A Nanobody on the Strand Surface of the Chaperone NapD

The binder covers a face of NapD made largely from β-strands. Its middle is greasy, lined with isoleucine, leucine, valine and phenylalanine; its margins are polar and charged, with glutamates, a glutamine, a lysine and histidines. NapD, here from Rhodospirillales, is a chaperone that assists maturation of the periplasmic nitrate reductase. All structures and binding outcomes below are computed, not measured.

Target, NapD: MGPEDIGELHIASLLVQRDPGQAGMVRDGLAGVPGAELQIEEGAKAIVTVEGASAGDIAEALTRIQLLPGVMSAVMVFHHQEAGEPDGGAERGVP
Starting nanobody: QVQLQESGGGLVQPGGSLRLSCAASGLTFSGSLVSWYRQAPGKERELVATTLLDFGISQYADSVKGRFTISRDNAKNTVSLQMNSLKPEDTAVYYCNLKPLLDVRGEEYWGQGTQVTVSS

Folding the sequences together gives this model.
């Protein structure tokens, strides 16, 4: 029984920082990351969502994005999981 | 049960200003892209401004850049569009749109729109 077949669903938002002059290169790299979607960008910041069937898929996507040419940093800022996951989602208490 | 309500539209002279507001119920703006779109008669709806308020990231259509500013009213759970130096070509129905980033179904929510008319 695969994790994606039992209704497990993970999505996270990442704050990606990169040189504005390399925004095109980073967009091209993101197209190669399964489950990743660029949502908005301005200046040195981009917000990317990643989704997958497991926390491991999210972690792998984050690592791939962190290693993309042009990316200076990427951090998870929101995380959600639904159905079948007993552990609570990541908390990002940004008051 | 999410509902968006725009307000602040009206008739204004060229060069004037208006401030549109979008109030949300059933959902907060945190964690969501909030956008303003507009649609003039006979034209396709076009993106005017979008923001992720959590990180102060905003984008604007070239036609409004420098004249329009999207912002949040922290006290009222509203997002506003300040429109300055209005031109007749800004005449349109303006719509608030909210897209939660963690909604895996990709749902978006729309308000009913508010009319802005710029006429000399």
């Amino acid at each position: 029984m695969g994790p994606e077949d039992i209704g497990e669903l993970h999505i996270a938002s990442l704050l990606v920082q990169r040189d504005p002059g390399q925004a095109g290169m980073v967009r091209d790299g993101l197209a190669g990351v399964p489950g990743a979607e660029l949502q908005i960008e301005e200046g040195a910041k981009a917000i990317v969502t990643v989704e997958g069937a497991s926390a491991g898929d999210i972690a792998e996507a984050l690592t791939r994005i962190q290693l993309l040419p042009g990316v200076m940093s990427a951090v998870m800022v929101f995380h959600h999981q639904e159905a079948g996951e007993p552990d609570g989602g990541a908390e990002r208490g940004v008051p | 049960q999410v509902q968006l309500q725009e307000s602040g539209g009206g008739l204004v002279q060229p060069g004037g200003s208006l401030r549109l507001s979008c109030a949300a119920s059933g959902l907060t703006f945190s964690g969501s892209l909030v956008s303003w779109y507009r649609q003039a008669p006979g034209k396709e709806r076009e993106l005017v401004a979008t923001t992720l308020l959590d990180f102060g990231i905003s984008q604007y259509a070239d036609s409004v850049k420098g004249r329009f500013t999207i912002s949040r009213d922290n006290a009222k759970n509203t997002v506003s569009l300040q429109m300055n130096s209005l031109k007749p070509e800004d005449t349109a129905v303006y719509y608030c749109n909210l897209k939660p980033l963690l909604d895996v179904r990709g749902e978006e929510y729309w308000g009913q729109g508010t009319q802005v008319t710029v006429s000399s």

Residues are numbered sequentially along each chain. In the starting model, the second binding loop (CDR2) supplies much of the contact. The binder's Phe55 lies against the target's Leu15, Ile47, Val77 and Phe78, and Ile57 against Ile40, Glu41, Lys45 and Ile47. From the third loop (CDR3), Leu101, Leu102 and Val104 cover further target residues, while Leu33 in CDR1 meets Gln39 and Ile40. Each mutant below is compared with the template, the best design so far.

1. Our model suggests that Leu33Gln + Ile57Val hinders recognition of the target. In the template, the binder's Leu33 touches the target's Gln39 and Ile40, and Ile57 reaches Ile40, Glu41, Lys45 and Ile47. The mutant's own contacts cannot be placed reliably. Glutamine brings polarity to a greasy contact and valine is smaller than isoleucine, so poorer nonpolar burial is a likely reason, though the two mutations are not separated. The template stays unchanged.

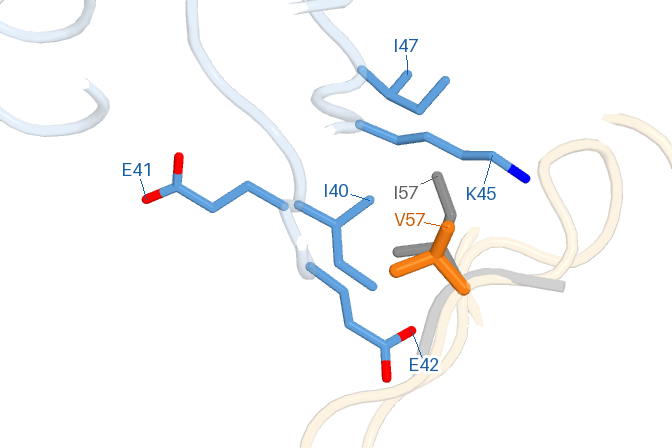
Ile57Val laid onto the template's pose, with the old side chain in gray, the new one in orange and the target's Ile40, Glu41, Glu42, Lys45 and Ile47 in blue. These views use one predicted model apiece and draw its polar contacts as dashes; the text counts only contacts that most of the models share.

2. The interaction between the target and the Phe55Trp + Val104Leu variant is predicted to suffer. Phe55 of the template lies on the target's Leu15, Ile47, Val77 and Phe78, and its backbone hydrogen-bonds to Lys45; Val104 covers Leu9 and Ile11. Both replacements remain nonpolar but are larger, so crowding is a possible cause. The model does not settle where the new side chains go, and the pair cannot be untangled. The starting design remains the template.

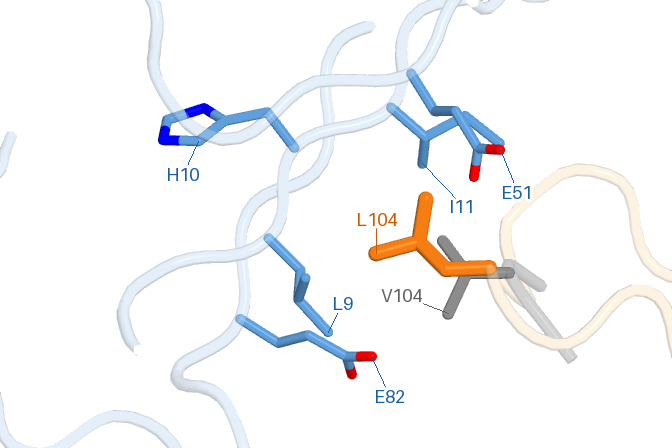
Val104Leu, with the target's Leu9, His10, Ile11, Glu51 and Glu82.

3. If Thr50Asn is engineered into this binder, the target is expected to find it an essentially unchanged partner. Residue 50, in CDR2, touches the target's Ile40 before and after the mutation. Elsewhere, the binder's Lys99 and Arg105 gain salt bridges to Glu37 and Glu82, while Leu102 loses Ala12. Both threonine and asparagine are fairly small and polar, which may be why the exchange is tolerated. With no predicted gain, the template keeps Thr50.

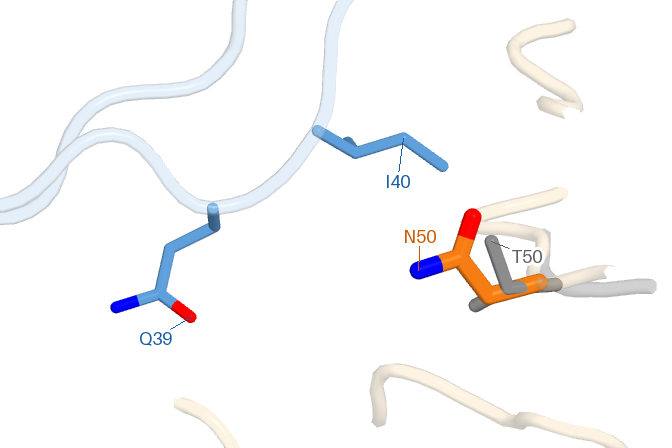
Thr50Asn, with the target's Gln39 and Ile40.

4. Our model suggests that Ile57Thr + Leu102Lys hinders recognition of the target. The template's Ile57 touches Ile40, Glu41, Lys45 and Ile47 of the target, while Leu102 covers Ile11, Ala12, Phe78 and His80. Threonine is more polar than isoleucine, and lysine carries a charge into a largely nonpolar patch; the likely cost is lost greasy contact. The mutant's pose is too uncertain to show this directly or to divide the blame. The template is again retained.

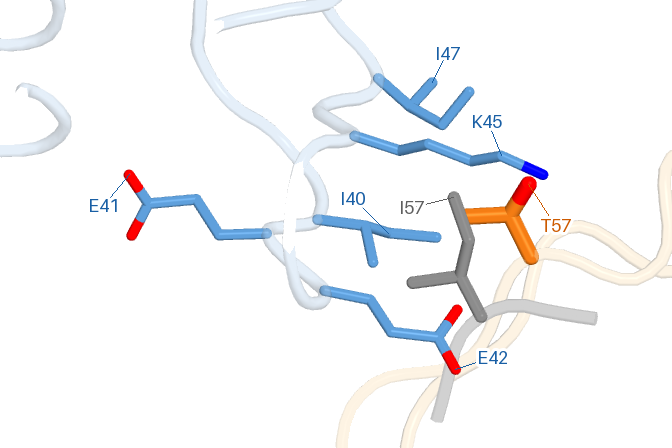
Ile57Thr, with the target's Ile40, Glu41, Glu42, Lys45 and Ile47.

5. The interaction between the target and the Lys99Arg + Leu102Met variant is predicted to benefit. Lys99 merely approaches the target's Glu37 and Gln39, whereas Arg99 hydrogen-bonds to Gln39. Met102 keeps Leu102's contacts with Ile11, Ala12, Phe78 and His80 and adds Ser13 and His79. Methionine's longer, flexible side chain plausibly helps it reach this wider area, but the gain belongs to the pair. Both mutations enter the template.

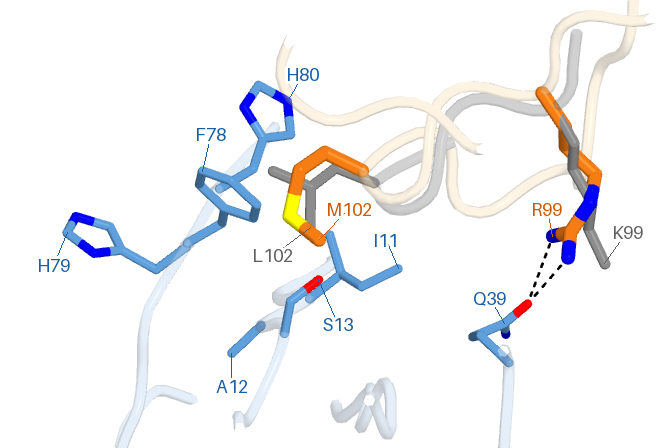
Lys99Arg and Leu102Met, with the target's Ile11, Ala12, Ser13, Gln39, Phe78, His79 and His80.

6. If Asp54Asn + Met102Leu is engineered into this binder, the target is predicted to find it a much looser partner. Asp54, in CDR2, touches the target's Phe78, and Met102 spans Ile11, Ala12, Ser13, Phe78, His79 and His80. Asparagine removes a negative charge and leucine is shorter than methionine. Either change could contribute, but the mutant's contacts are unresolved and do not explain the size of the loss. Asp54 and Met102 stay in the template.

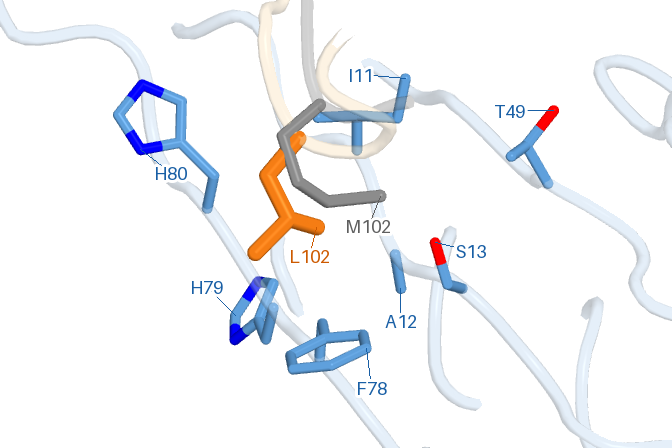
Met102Leu, with the target's Ile11, Ala12, Ser13, Thr49, Phe78, His79 and His80.

7. Our model suggests that Thr50Val + Leu101Tyr strongly hinders recognition of the target. The template's Thr50 meets Ile40 of the target, and Leu101 in CDR3 covers Gln39 and Thr49. Valine removes a hydroxyl at one position, while tyrosine adds bulk and a hydroxyl at the other. The larger aromatic ring may not fit where leucine sits, but no reliable placement confirms it, and the mutations arrive together. Neither is carried forward.

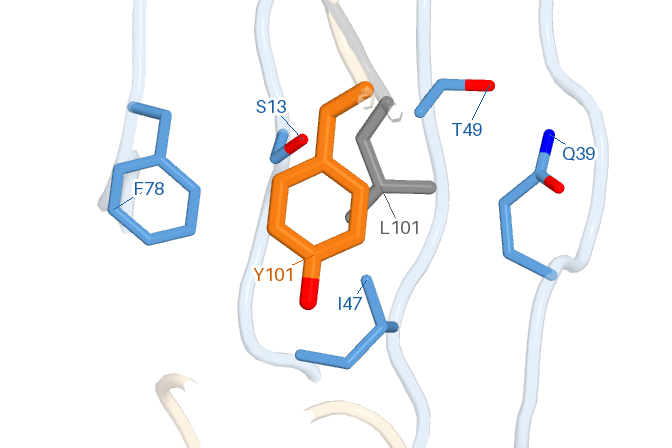
Leu101Tyr laid onto the template's pose, with the target's Ser13, Gln39, Ile47, Thr49 and Phe78.

8. The interaction between the target and the Asp54Leu + Gly56Pro variant is predicted to suffer. Asp54 contacts the target's Phe78; Gly56 only comes near Glu42. Leucine exchanges a charge for a greasy side chain, and proline stiffens a backbone position where glycine is flexible. A disturbed CDR2 is therefore a reasonable suspicion, but the mutant's contacts are not modelled dependably and the two effects remain mixed. The template stands.

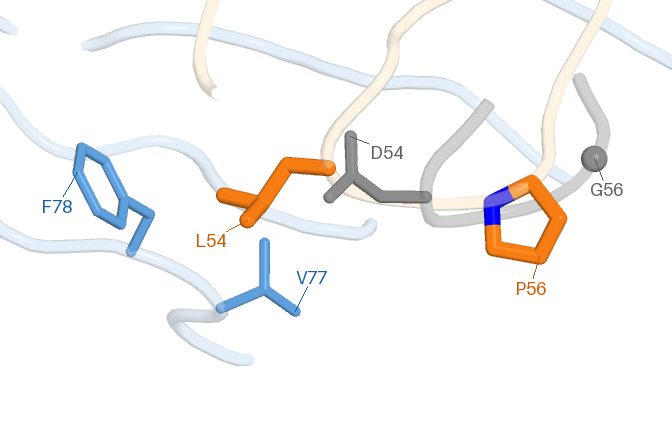
Asp54Leu and Gly56Pro, with the target's Val77 and Phe78.

9. If Thr51Ser + Leu101Val is engineered into this binder, the target is expected to find it a looser partner. Thr51 lies close to the target's Ile40 without a firm contact, while Leu101 covers Gln39 and Thr49. Both replacements are smaller, so a thinner nonpolar contact is the simplest inference. The mutant's side chains are not placed with confidence, and neither mutation can be blamed alone. Thr51 and Leu101 remain.

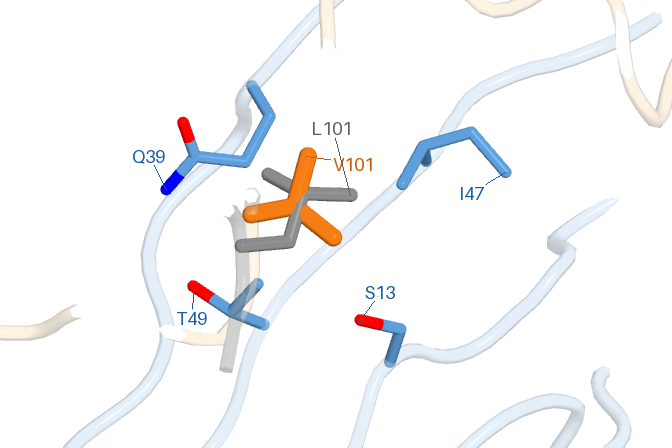
Leu101Val, with the target's Ser13, Gln39, Ile47 and Thr49.

10. Our model suggests that Leu52Phe greatly enhances recognition of the target. Leu52, in CDR2, touches only the target's Ile47; Phe52 holds that contact and adds Phe78. The neighbouring Phe55 gives up Ile47 and Phe78, while Ile57 gains Glu42. The larger aromatic side chain probably covers the greasy surface better, even as contacts are shared out anew. Because this mutation is made alone, the predicted gain is its own. Phe52 joins the template.

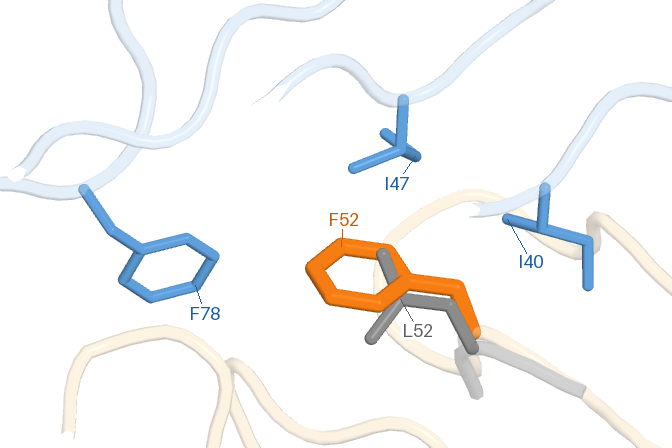
Leu52Phe, with the target's Ile40, Ile47 and Phe78.

11. The interaction between the target and the Arg99Asn variant is predicted to suffer. Arg99, in CDR3, hydrogen-bonds to the target's Gln39, whereas Asn99 makes no lasting contact with the target. Asparagine is shorter and uncharged, so it probably cannot replace the arginine's reach. As a single mutation, this gives direct modelled support for arginine over asparagine here. The template keeps Arg99.

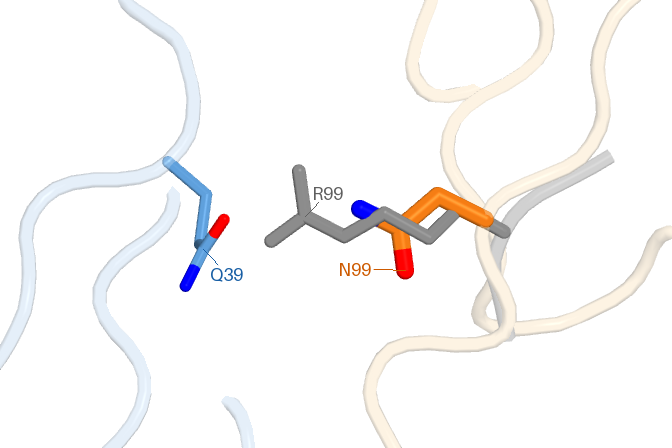
Arg99Asn, with the target's Gln39.

12. If Phe52Leu + Met102Leu is engineered into this binder, the target is predicted to find it a much looser partner. Leu52 keeps the target's Ile47 but loses Phe78; Leu102 loses Ser13 while retaining Ile11, Ala12, Phe78, His79 and His80. The binder's Phe55 regains Ile47 and Phe78, evidently without making good the loss. Two smaller or shorter side chains probably leave less surface covered, though their shares are unknown. Phe52 and Met102 are retained.

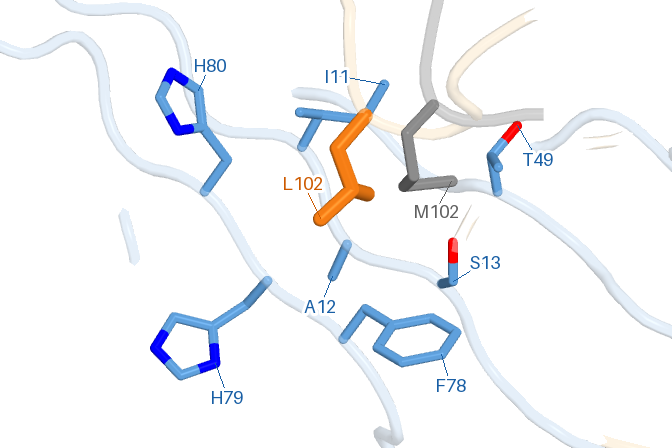
Met102Leu, with the target's Ile11, Ala12, Ser13, Thr49, Phe78, His79 and His80.

13. Our model suggests that Asp54Met strongly hinders recognition of the target. Asp54 touches the target's Phe78, but Met54, although longer and greasier, settles on nothing there. Phe55 gains Ile47, and Met102 loses His79. The lost Phe78 contact may matter, yet these modest changes do not fully explain so large a predicted drop. This mutation stands alone, so the penalty is its own. The template keeps Asp54.

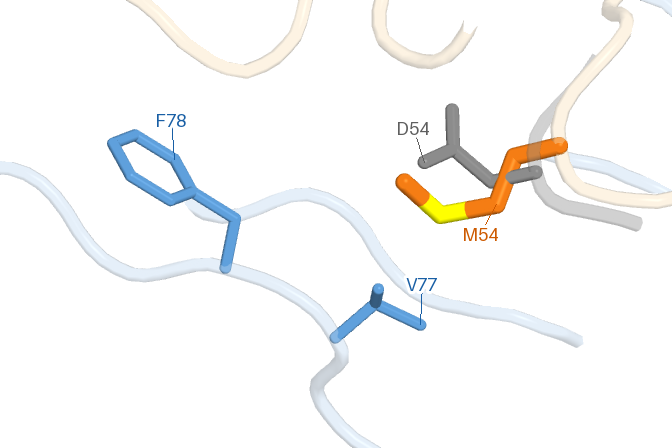
Asp54Met, with the target's Val77 and Phe78.

14. The interaction between the target and the Leu53Val + Gly56Ser variant is predicted to benefit. Neither residue 53 has a lasting target contact before or after mutation, nor does residue 56 do more than approach the target's Glu42. The listed contacts therefore do not explain the gain. An indirect effect on CDR2 is possible, but nothing here demonstrates it, and the credit cannot be split. Val53 and Ser56 both enter the template.

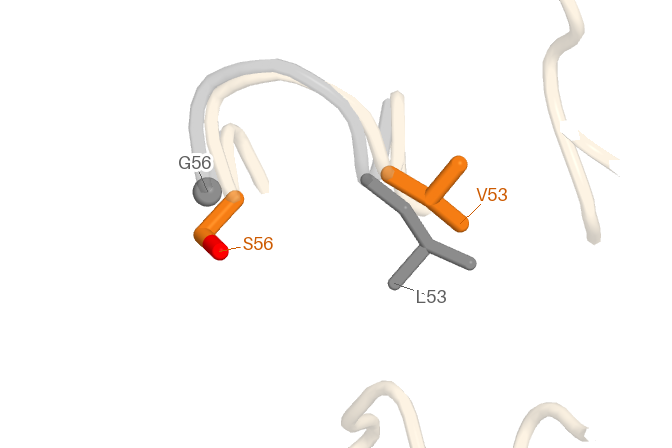
Leu53Val and Gly56Ser, with no target residue close enough to be drawn.

15. If Ser30Tyr + Thr50Ser is engineered into this binder, the target is predicted to find it a much looser partner. Ser30, in CDR1, lies near the target's Phe78, but Tyr30 finds no stable contact. Ser50 only approaches Ile40, which Thr50 touches properly. Gln59 gains a contact with Glu41. Serine lacks threonine's methyl group, which may explain the weaker touch on Ile40; the overall loss still belongs to both mutations. The template is unchanged.

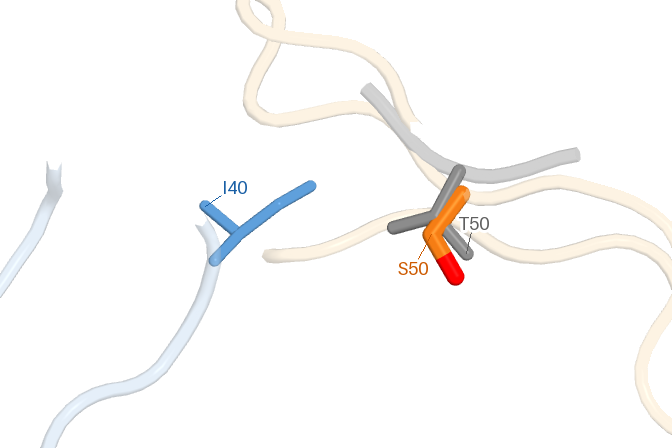
Thr50Ser, with the target's Ile40.

16. Our model suggests that Ile57Leu + Met102Leu hinders recognition of the target. Leu57 retains the target's Ile40, Glu41, Glu42 and Lys45 but exchanges Ile47 for Ala46. Leu102 keeps Ile11, Ala12, Phe78 and His80 but loses Ser13 and His79. Leucine matches isoleucine in size but not in shape, which may account for the altered contact at 57. The two mutations cannot be weighed separately. Ile57 and Met102 stay.

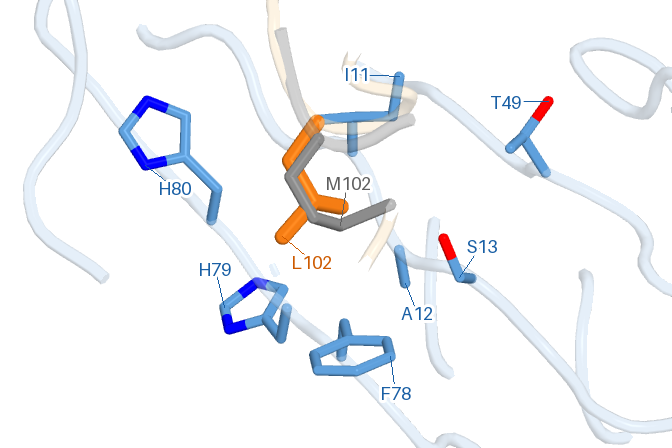
Met102Leu, with the target's Ile11, Ala12, Ser13, Thr49, Phe78, His79 and His80.

17. The interaction between the target and the Thr50Trp variant is predicted to suffer badly. Trp50 touches Ile40, Lys45 and Ile47 of the target, against Ile40 alone for Thr50, but the whole binder shifts. Its Leu47 gains Ile40 and Phe52 gains Ser13 and Val77, while Phe55 loses Leu15 and Ile57 loses Ile40 and Glu41. Tryptophan's bulk probably forces this rearrangement, and more contact at one residue does not rescue it. Thr50 remains in the template.

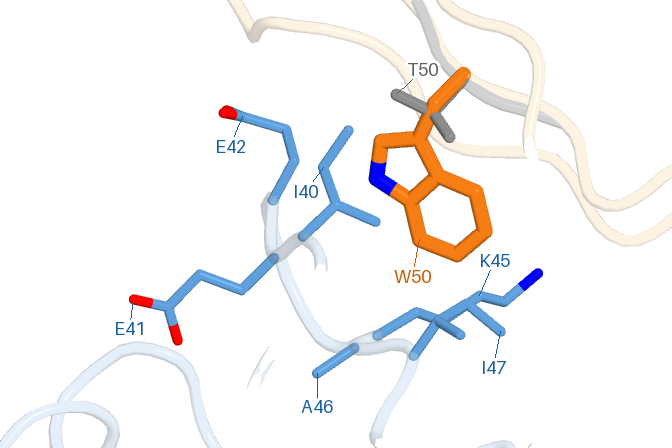
Thr50Trp, with the old binder laid onto the new pose and the target's Ile40, Glu41, Glu42, Lys45, Ala46 and Ile47.

18. If Phe52Leu + Arg99Lys is engineered into this binder, the target is predicted to find it a much looser partner. Leu52 keeps the target's Ile47 but loses Phe78, and Lys99 only approaches Glu37 and Gln39, without Arg99's hydrogen bond to Gln39. Phe55 gains Phe78, while Ile57 loses Glu42. Lysine preserves the positive charge, so charge alone probably does not replace what arginine offers. The combined loss cannot be apportioned, and the template stands.

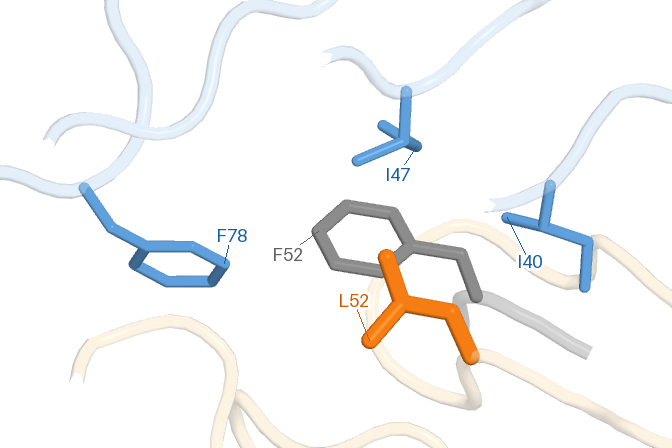
Phe52Leu, with the target's Ile40, Ile47 and Phe78.

19. Our model suggests that Thr50Ser + Phe55Asp strongly hinders recognition of the target. Phe55 covers Leu15 and Val77 of the target; Asp55 only comes near Leu15. Ser50 again merely approaches Ile40. Gln59 loses its hydrogen bond to the backbone of Glu41, and Met102 loses Ile11. A negative charge is a poor match for Phe55's nonpolar surroundings, a likely contributor, but the smaller serine may add to the damage. Neither mutation is adopted.

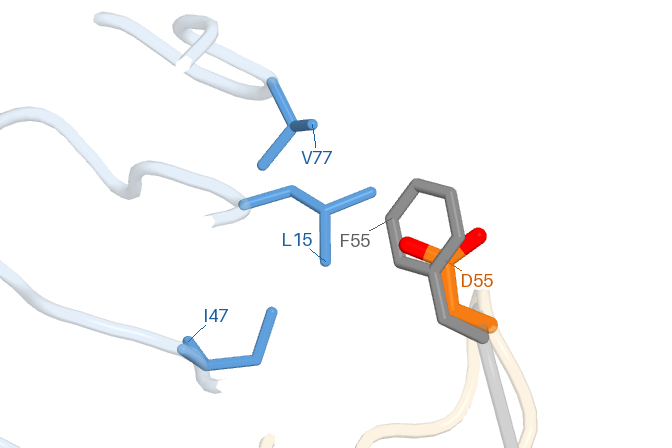
Phe55Asp, with the target's Leu15, Ile47 and Val77.

The best predicted design is therefore the template established by Leu53Val + Gly56Ser. It carries Leu52Phe, Leu53Val, Gly56Ser, Lys99Arg and Leu102Met, and is predicted to bind far better than the starting nanobody.

Best design: QVQLQESGGGLVQPGGSLRLSCAASGLTFSGSLVSWYRQAPGKERELVATTFVDFSISQYADSVKGRFTISRDNAKNTVSLQMNSLKPEDTAVYYCNLRPLMDVRGEEYWGQGTQVTVSS

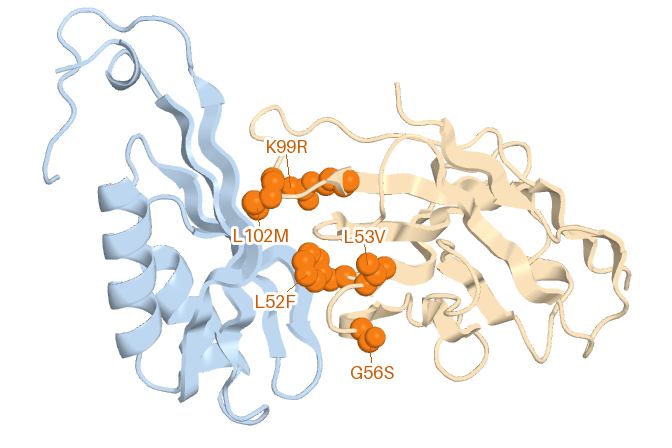
The whole final complex, with the target in pale blue, the binder in pale orange and the side chains that differ from the start as orange spheres.

What the predictions favor is a greasy core with selective polar contacts around it. Binder position 52 gives the clearest lesson: phenylalanine, reaching the target's Ile47 and Phe78, is strongly preferred to leucine. Phenylalanine at 55 and isoleucine at 57 also look worth keeping, although every alternative there was tested alongside another mutation. The same caution applies to Leu33, Leu101 and Val104, whose replacements never improved the modelled interface.

At 102, methionine is favored as a long, nonpolar side chain over Ile11, Ala12, Phe78 and the histidines, but its advantage over leucine is never isolated. At 99, arginine, with its hydrogen bond to Gln39, is favored over asparagine; its edge over lysine is less certain because other mutations came with it. Position 50 suits a small polar residue that touches Ile40: threonine serves, asparagine was neutral in the starting design, and tryptophan is strongly disfavored.

Aspartate at 54 is best left alone, since methionine there carries a large predicted penalty that its contacts only partly explain. Valine at 53 and serine at 56 are favored as a pair, for reasons the contacts do not reveal. The predictions advise against putting charge into the greasy centre, trimming its nonpolar side chains, or judging a bulky residue by its own contacts while the rest of the binder shifts.